Student: The site on this target, an HTH LytTR-type domain-containing protein from Ligilactobacillus saerimneri, features a phenylalanine in a loop, flanked by glycine and serine. The binder is a nanobody, and both chains are numbered sequentially.

Target: MHVSFEPDTNLGPGEISIAVRAAEQTPAITALIHDIHRLVGKSRTVLPVRTNDRVLMLKYQNIILIEVNREVLTITTTDQTITTRGHLHQIVQELGPTFVQVSRYAILNLDHLQALEAGFSGAMVARLSANHRTTVSRRYLKQLEQRLGI

Starting nanobody: QVQLQESGGGLVQAGGSLRLSCAASEHISRPFLGGWFRQAPGKEREFVAAIEVIDDDTYYADSVKGRFTISRDNAKRTQYLQMSSLKPEDTAVYYCAAGAIVEVNGLGETKTYWGQGTQVTVSS

A model of the two together, with the target as the first chain:
């Protein structure tokens, strides 16, 4: 087995393309491809966050909610709240498929969504793990409902 | 205890204008929605207008679209209903509403606060 690095200028920053070349796709090759997916394949499971004098590596599974106010991001996790500078539209691209934007100012993690609670006029509030809440603006509600299959 | 207080109601001739104001008696934790409802004699309370605090999007009942404008002053924490081209059918008690996320015994809840109402009477 030979493994090498080949630069490819058609890939964006942080993108990787892996091709397994073999004479035929045997069960052993299928298992190898599966193991590669497990190691690298759904890509990131952490969000690096620069704070004061360190970089925190936040596991996606522990992130509940991300909110923004005037370029200050507040990231609520299962055990802490972290603040950093940034923009919501940039950070949404660094997050996994379980993260959904629910207003101009908030992204929630579906893995932490416990309920939608109704306000008046069709507005909603999302109840999250550890009793956190964020508003779901009417403009974003259809998108969230699609992800929930409702 | 939070109370919402409406002001600016009164008697006006058809075609006239009024501006309703709504202020809270004390700080409301995490407001997310402002609104106005109305109730005419012998009818149920009906939706008039809403504004999302976060996104500033507005929504109106069909019967008031183009005539009424809801707005919010973030600095004063006050919401307004500008009513124009008033009709006798707009005669009602108008209620301010606010949706908020509040903490009760360490648990967050979604709650709606209501005002006591202000009378608007439109004469023909």
């Amino acid at each position: 087995m030979h493994v090498s690095f080949e630069p490819d200028t058609n890939l964006g920053p942080g993108e990787i393309s892996i091709a397994v070349r073999a004479a035929e796709q045997t069960p052993a090759i299928t298992a190898l491809i599966h193991d590669i997916h497990r190691l690298v394949g759904k890509s990131r499971t952490v969000l690096p966050v620069r704070t004061n004098d360190r970089v925190l590596m936040l596991k996606y599974q522990n992130i509940i909610l991300i909110e923004v106010n005037r370029e200050v991001l507040t990231i609520t996790t299962t055990d802490q709240t972290i603040t950093t500078r940034g923009h919501l539209h940039q950070i949404v691209q660094e997050l996994g498929p379980t993260f959904v934007q629910v207003s101009r100012y908030a992204i929630l993690n579906l893995d932490h969504l416990q309920a939608l609670e109704a306000g008046f006029s069709g507005a909603m509030v999302a109840r999250l793990s550890a009793n956190h809440r964020t508003t779901v603006s009417r403009r974003y509600l259809k998108q969230l409902e699609q992800r929930l299959g409702i | 205890q939070v109370q919402l207080q409406e002001s600016g109601g009164g008697l006006v001739q058809a075609g006239g204008s009024l501006r309703l104001s709504c202020a809270a008696s004390e700080h409301i934790s995490r407001p997310f929605l402002g609104g106005w409802f109305r109730q005419a004699p012998g009818k149920e309370r009906e939706f008039v207008a809403a504004i999302e605090v976060i996104d500033d999007d507005t929504y109106y009942a069909d019967s008031v679209k183009g005539r009424f404008t809801i707005s919010r002053d973030n600095a004063k924490r006050t919401q307004y209903l500008q009513m124009s081209s008033l009709k006798p059918e707009d005669t009602a008690v108008y209620y301010c509403a606010a949706g908020a996320i509040v903490e009760v015994n360490g648990l967050g809840e979604t709650k709606t606060y209501w005002g006591q109402g202000t009378q608007v009477t439109v004469s023909s």

How does the nanobody meet that ring?

Tutor: Its L33, F37, A97 and T112 surround the target's F120. CDR2 reaches the target's R104, Y105, R138 and R139, while CDR3 lies along N131 and R133. All structures and binding changes here are computed predictions, not measurements.

Student: What does the substitution L33D do in CDR1?

Tutor: It is predicted to be beneficial. Leucine offers only nonpolar contact with the target's F120 and A123. Aspartate stays against F120 and hydrogen-bonds to the backbone of F120 and S121 and to the S121 side chain, probably satisfying polar groups that leucine cannot. D33 joins the parent sequence, the best design so far.

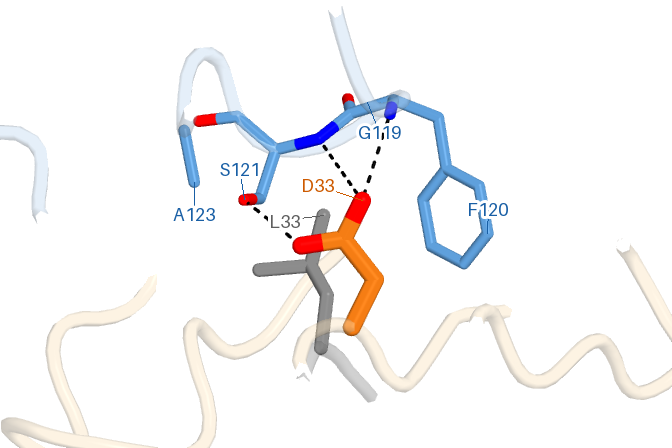
L33D beside target G119, F120, S121 and A123, with the old side chain gray, the new one orange and target residues blue. Each close-up shows one of several predicted models, with close polar atoms joined by dashes; only those that persist from model to model count as bonds in the text.

Student: And E52D in CDR2 with E109N in CDR3?

Tutor: A large predicted loss. The shorter D52 keeps the target's S137 and R138 but no longer reaches A123, and the binder's D55 loses its salt bridge to R139. Position 109 only grazes the target either way. That points toward CDR2, though neither substitution is isolated.

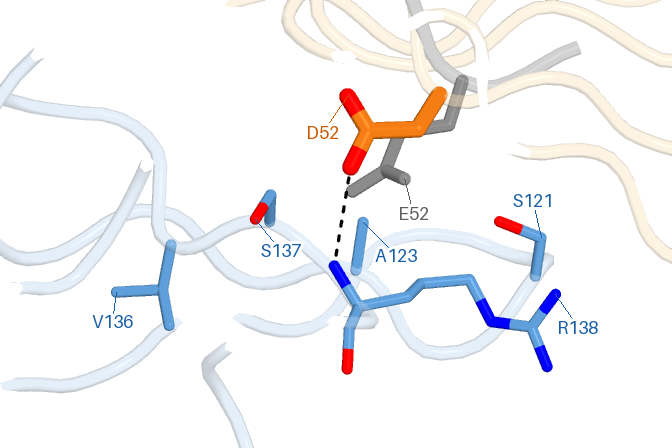
E52D with target A123, S137 and R138.

Student: What about G99K in CDR3?

Tutor: It is predicted to diminish binding sharply. Glycine scarcely meets the target's F120, whereas lysine presses against G119 and F120. However, the binder's D33 loses some contact with S121, and D55 its bridge to R139. The long side chain may crowd the loop.

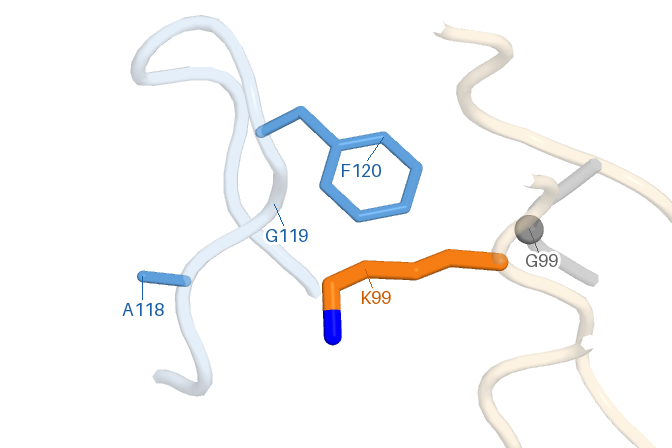
G99K with target A118, G119 and F120.

Student: How does F32W fare in CDR1?

Tutor: It is predicted to be harmful. Phenylalanine rests on the target's V125 and T135; tryptophan keeps both and adds G119, A123 and M124. These extra contacts don't explain the loss, so the parent sequence keeps F32 for reasons that remain unclear.

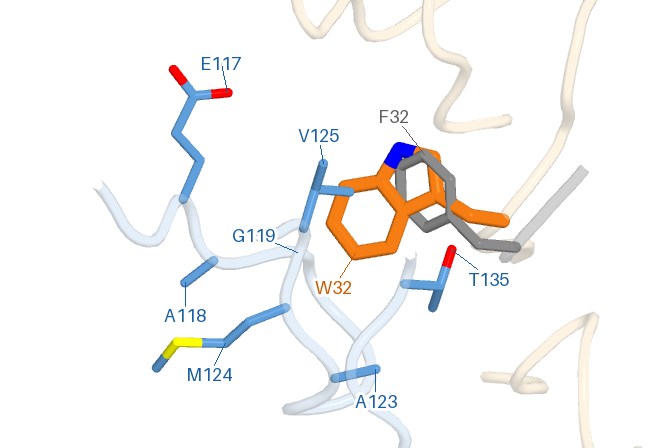
F32W with target G119, A123, M124, V125 and T135.

Student: Does L107Q in CDR3 change anything?

Tutor: It is predicted to be neutral. Both side chains lie against the target's N131, suggesting that this contact does not require a hydrophobic residue. L107 stays.

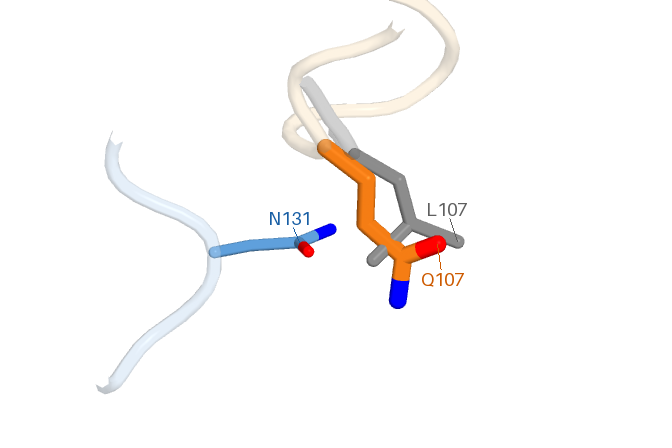
L107Q with target N131.

Student: Suppose I54Y in CDR2 comes with E109D?

Tutor: The pair is predicted to be strongly deleterious. Isoleucine fits against the target's S103, Y105 and T135; of those, tyrosine keeps only Y105, although the backbone bond to R104 survives. D109 sits near the target's like-charged E117, the pose shifts, and the binder's D55 lets go of R139. Bulk, repulsion or both could be responsible.

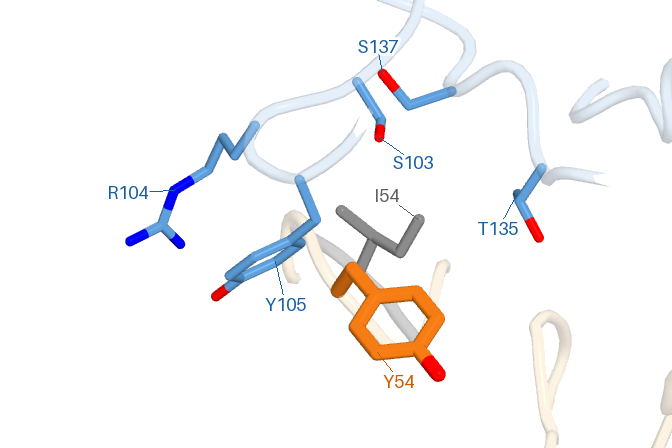
I54Y with target S103, R104, Y105 and T135.

Student: And Y59H in CDR2 with T110W in CDR3?

Tutor: Together they give a heavy predicted loss. Histidine gives up tyrosine's contact with the target's S121 but hydrogen-bonds to R138. Tryptophan retains threonine's contact with V125 and adds G119. Nothing there clearly accounts for the outcome.

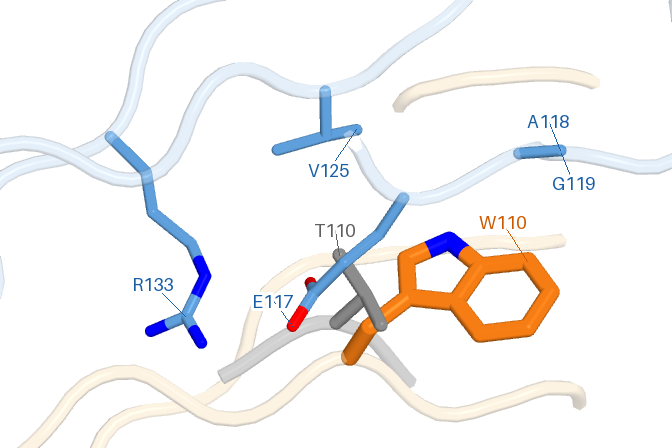
T110W with target E117, G119 and V125.

Student: What happens with D33F and, in CDR2, A50Q?

Tutor: They are predicted to be very harmful. In the parent sequence, D33 and A50 both nestle against the target's F120 and S121. The variant has no reliably predicted placement, so its contacts cannot be read. Two larger side chains may simply not fit there.

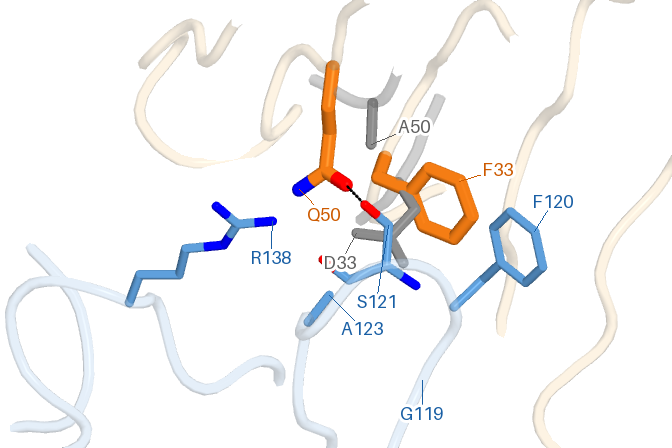
D33F and A50Q with target G119, F120 and S121.

Student: What does G108Q do in CDR3?

Tutor: It is predicted to boost binding. Glycine offers only backbone hydrogen bonds, to the target's N131 and R133. Glutamine keeps the one to R133, lies against H132 and R133, and adds a bond to the R133 backbone. Its amide plausibly suits the exposed edge of this strand. Q108 is carried forward.

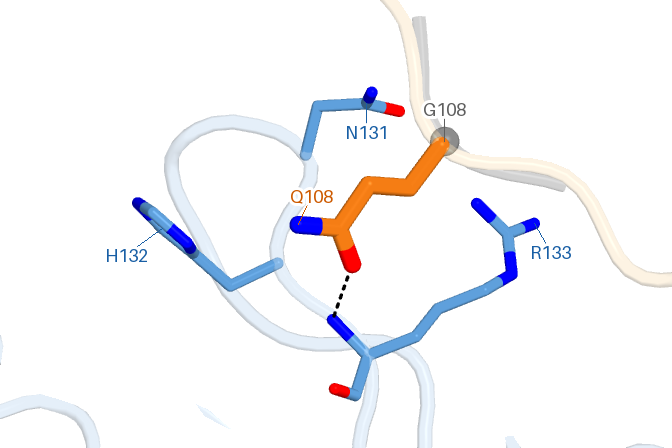
G108Q with target N131, H132 and R133.

Student: How about G35M in CDR1 with T110N?

Tutor: That combination is predicted to be deleterious. N110 keeps threonine's hydrogen bond to the target's E117 and adds one to R133. Methionine reaches S121, where glycine only brushed F120, but the binder's D33 and A97 lose contact with that ring. Disturbing its seat may outweigh the additions, though the trial cannot separate the substitutions.

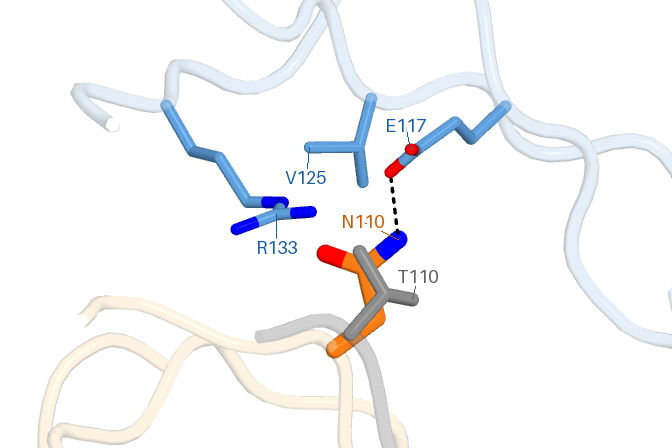
T110N with target E117, V125 and R133.

Student: What does F32W do now that Q108 is present?

Tutor: Here the predicted loss is large. Tryptophan makes no lasting contact in place of phenylalanine's with the target's V125 and T135. The binder's Q108 also loses some contact with R133, and T110 its bond to E117. In both backgrounds, the smaller ring appears to fit better.

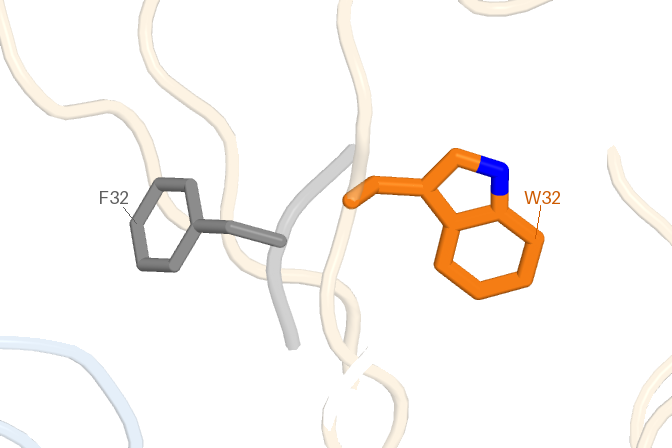
F32W, with the old binder laid onto the new pose and no target residue near enough to draw.

Student: And G34N in CDR1 with Y59K?

Tutor: A predicted gain. Position 34 hardly meets the target's F120 before or after. Lysine trades tyrosine's contact with R138 for one with S121, while the binder's T58 gains a backbone hydrogen bond to R138 and I54 reaches S137. CDR2 may settle more closely, but neither substitution can take the credit alone. Both enter the parent sequence.

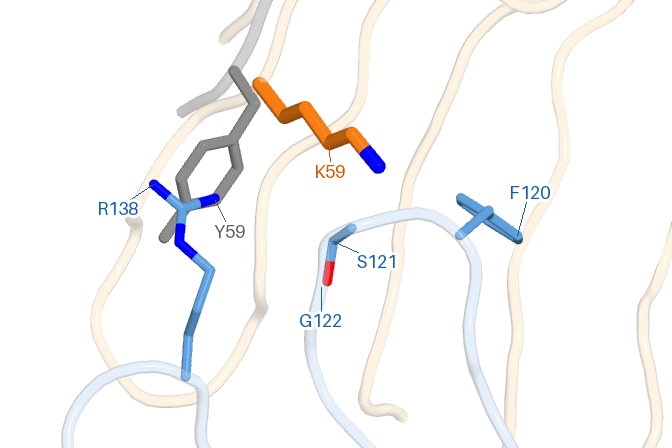
Y59K with target F120, S121, G122 and R138.

Student: What about D33F with L107T?

Tutor: They are predicted to diminish binding greatly. Threonine touches the target's N131 as leucine does. Phenylalanine meets F120 but forfeits all of aspartate's hydrogen bonds, and the binder's A50 and A97 come off that ring. D33F is the likelier cause, though it is not isolated.

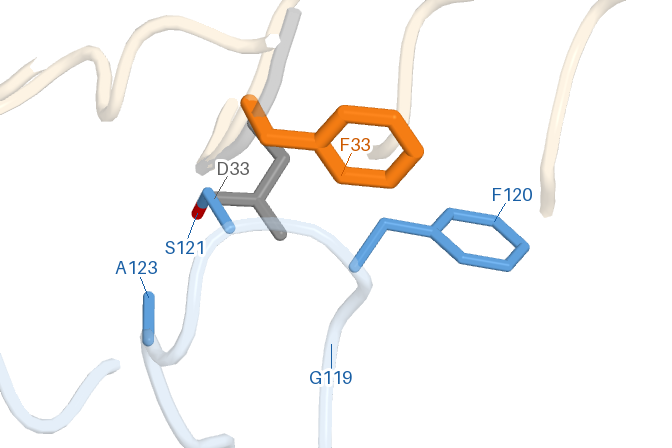
D33F with target G119, F120, S121 and A123.

Student: How do I101Y and L107F fare in CDR3?

Tutor: They are predicted to be highly deleterious. F107 still meets the target's N131. Y101 keeps isoleucine's contacts with V125 and R133, loses T134 and hydrogen-bonds to T135. Meanwhile the binder's F32 loses T135, R30 its salt bridge to E67, and E52 its bond to R138. The new bonds may come at the cost of displacing neighbors.

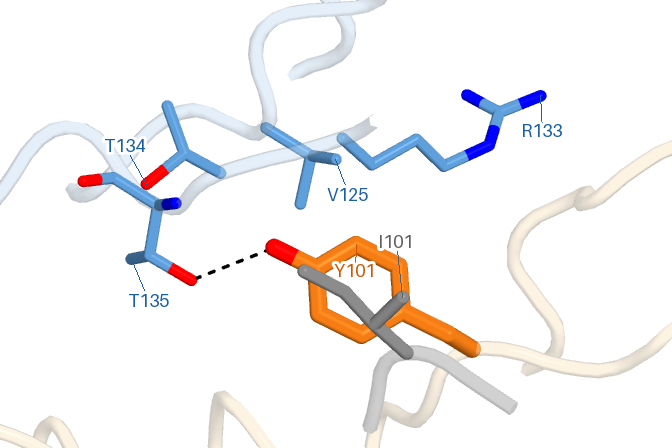
I101Y with target V125, R133, T134 and T135.

Student: What if D33L restores the original leucine?

Tutor: It is predicted to be very harmful. Leucine touches the target's F120 and A123, but the hydrogen bonds to the loop vanish, and the binder's A50 loses F120 and S121. This single substitution supports the view that those bonds matter.

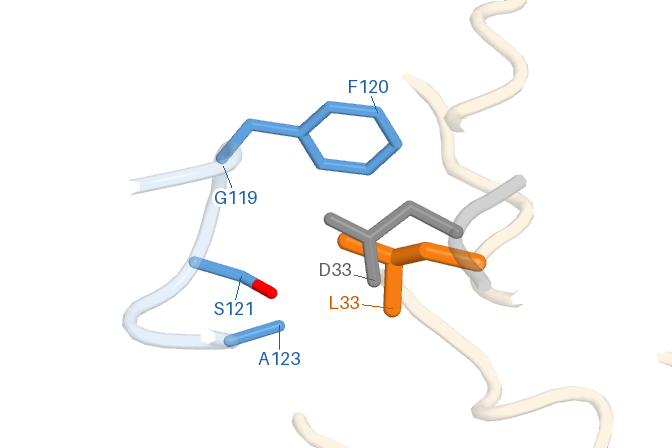
D33L with target G119, F120, S121 and A123.

Student: And D33S, which is small and polar?

Tutor: That also brings a large predicted loss. Serine touches the target's F120 but makes none of aspartate's hydrogen bonds. Polarity alone seems insufficient: the loop apparently favors the reach and paired oxygens of the carboxylate.

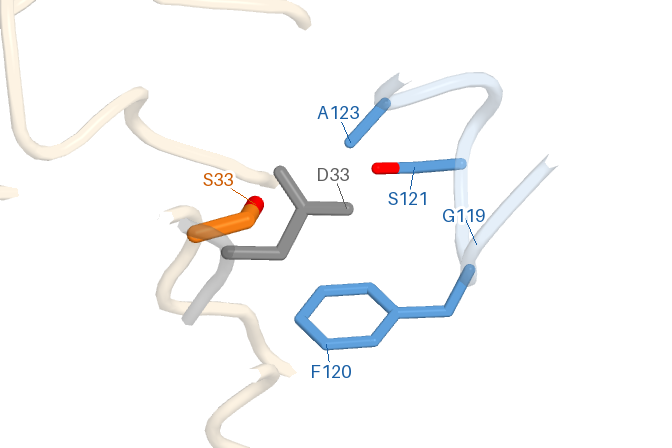
D33S with target G119, F120, S121 and A123.

Student: What does D57N do in CDR2?

Tutor: It is predicted to diminish binding. Aspartate forms a salt bridge with the target's R139, whereas asparagine, similar in shape but uncharged, only skims R138. The binder's I54 also loses its backbone bond to R104. The charge probably helps hold CDR2 in place, and D57 stays.

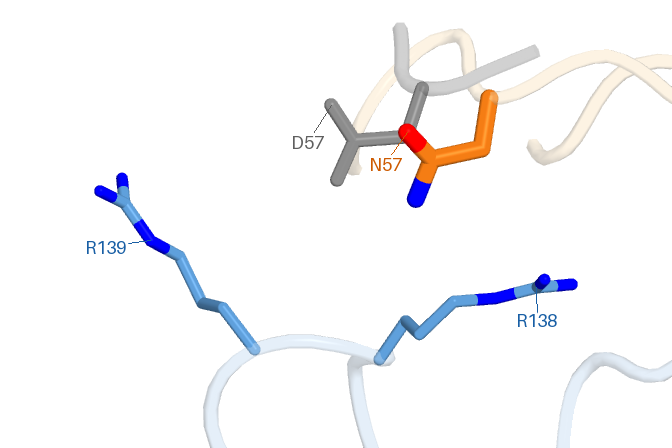
D57N with target R138 and R139.

Student: Which design comes out best overall?

Tutor: The one carrying L33D, G34N, Y59K and G108Q. It is predicted to bind far better than the start, with a confidently modelled interface.

Final nanobody: QVQLQESGGGLVQAGGSLRLSCAASEHISRPFDNGWFRQAPGKEREFVAAIEVIDDDTKYADSVKGRFTISRDNAKRTQYLQMSSLKPEDTAVYYCAAGAIVEVNGLQETKTYWGQGTQVTVSS

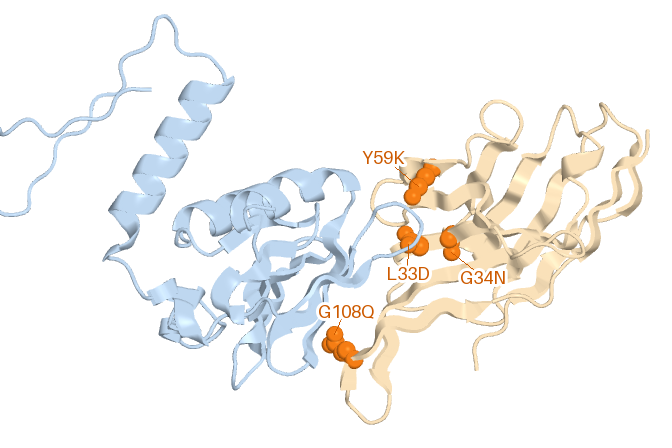
The whole final complex, with the target pale blue, the binder pale orange and side chains that differ from the start as orange spheres.

Student: So what does this target want from a binder?

Tutor: The predictions favor aspartate at binder position 33, hydrogen-bonding to the target's F120 and S121 while F37, A50 and A97 cradle the ring. They favor acidic CDR2 residues, D55 and D57, facing the target's R104 and R139, with E52 reaching A123 and the R138 backbone. Along the target's strands, they favor glutamine at 108 against H132 and R133, and moderately sized hydrophobic residues at 32, 54 and 101. N34 and K59 are supported only as a pair, and position 107 tolerates glutamine.

They disfavor leucine or serine at 33, tryptophan at 32, lysine at 99 and removing the charge at 57. Larger aromatics at 33, 54, 101 and 110 also look risky, though each appears only alongside another substitution. Added contacts often fail to bring a predicted gain, especially when they displace existing ones.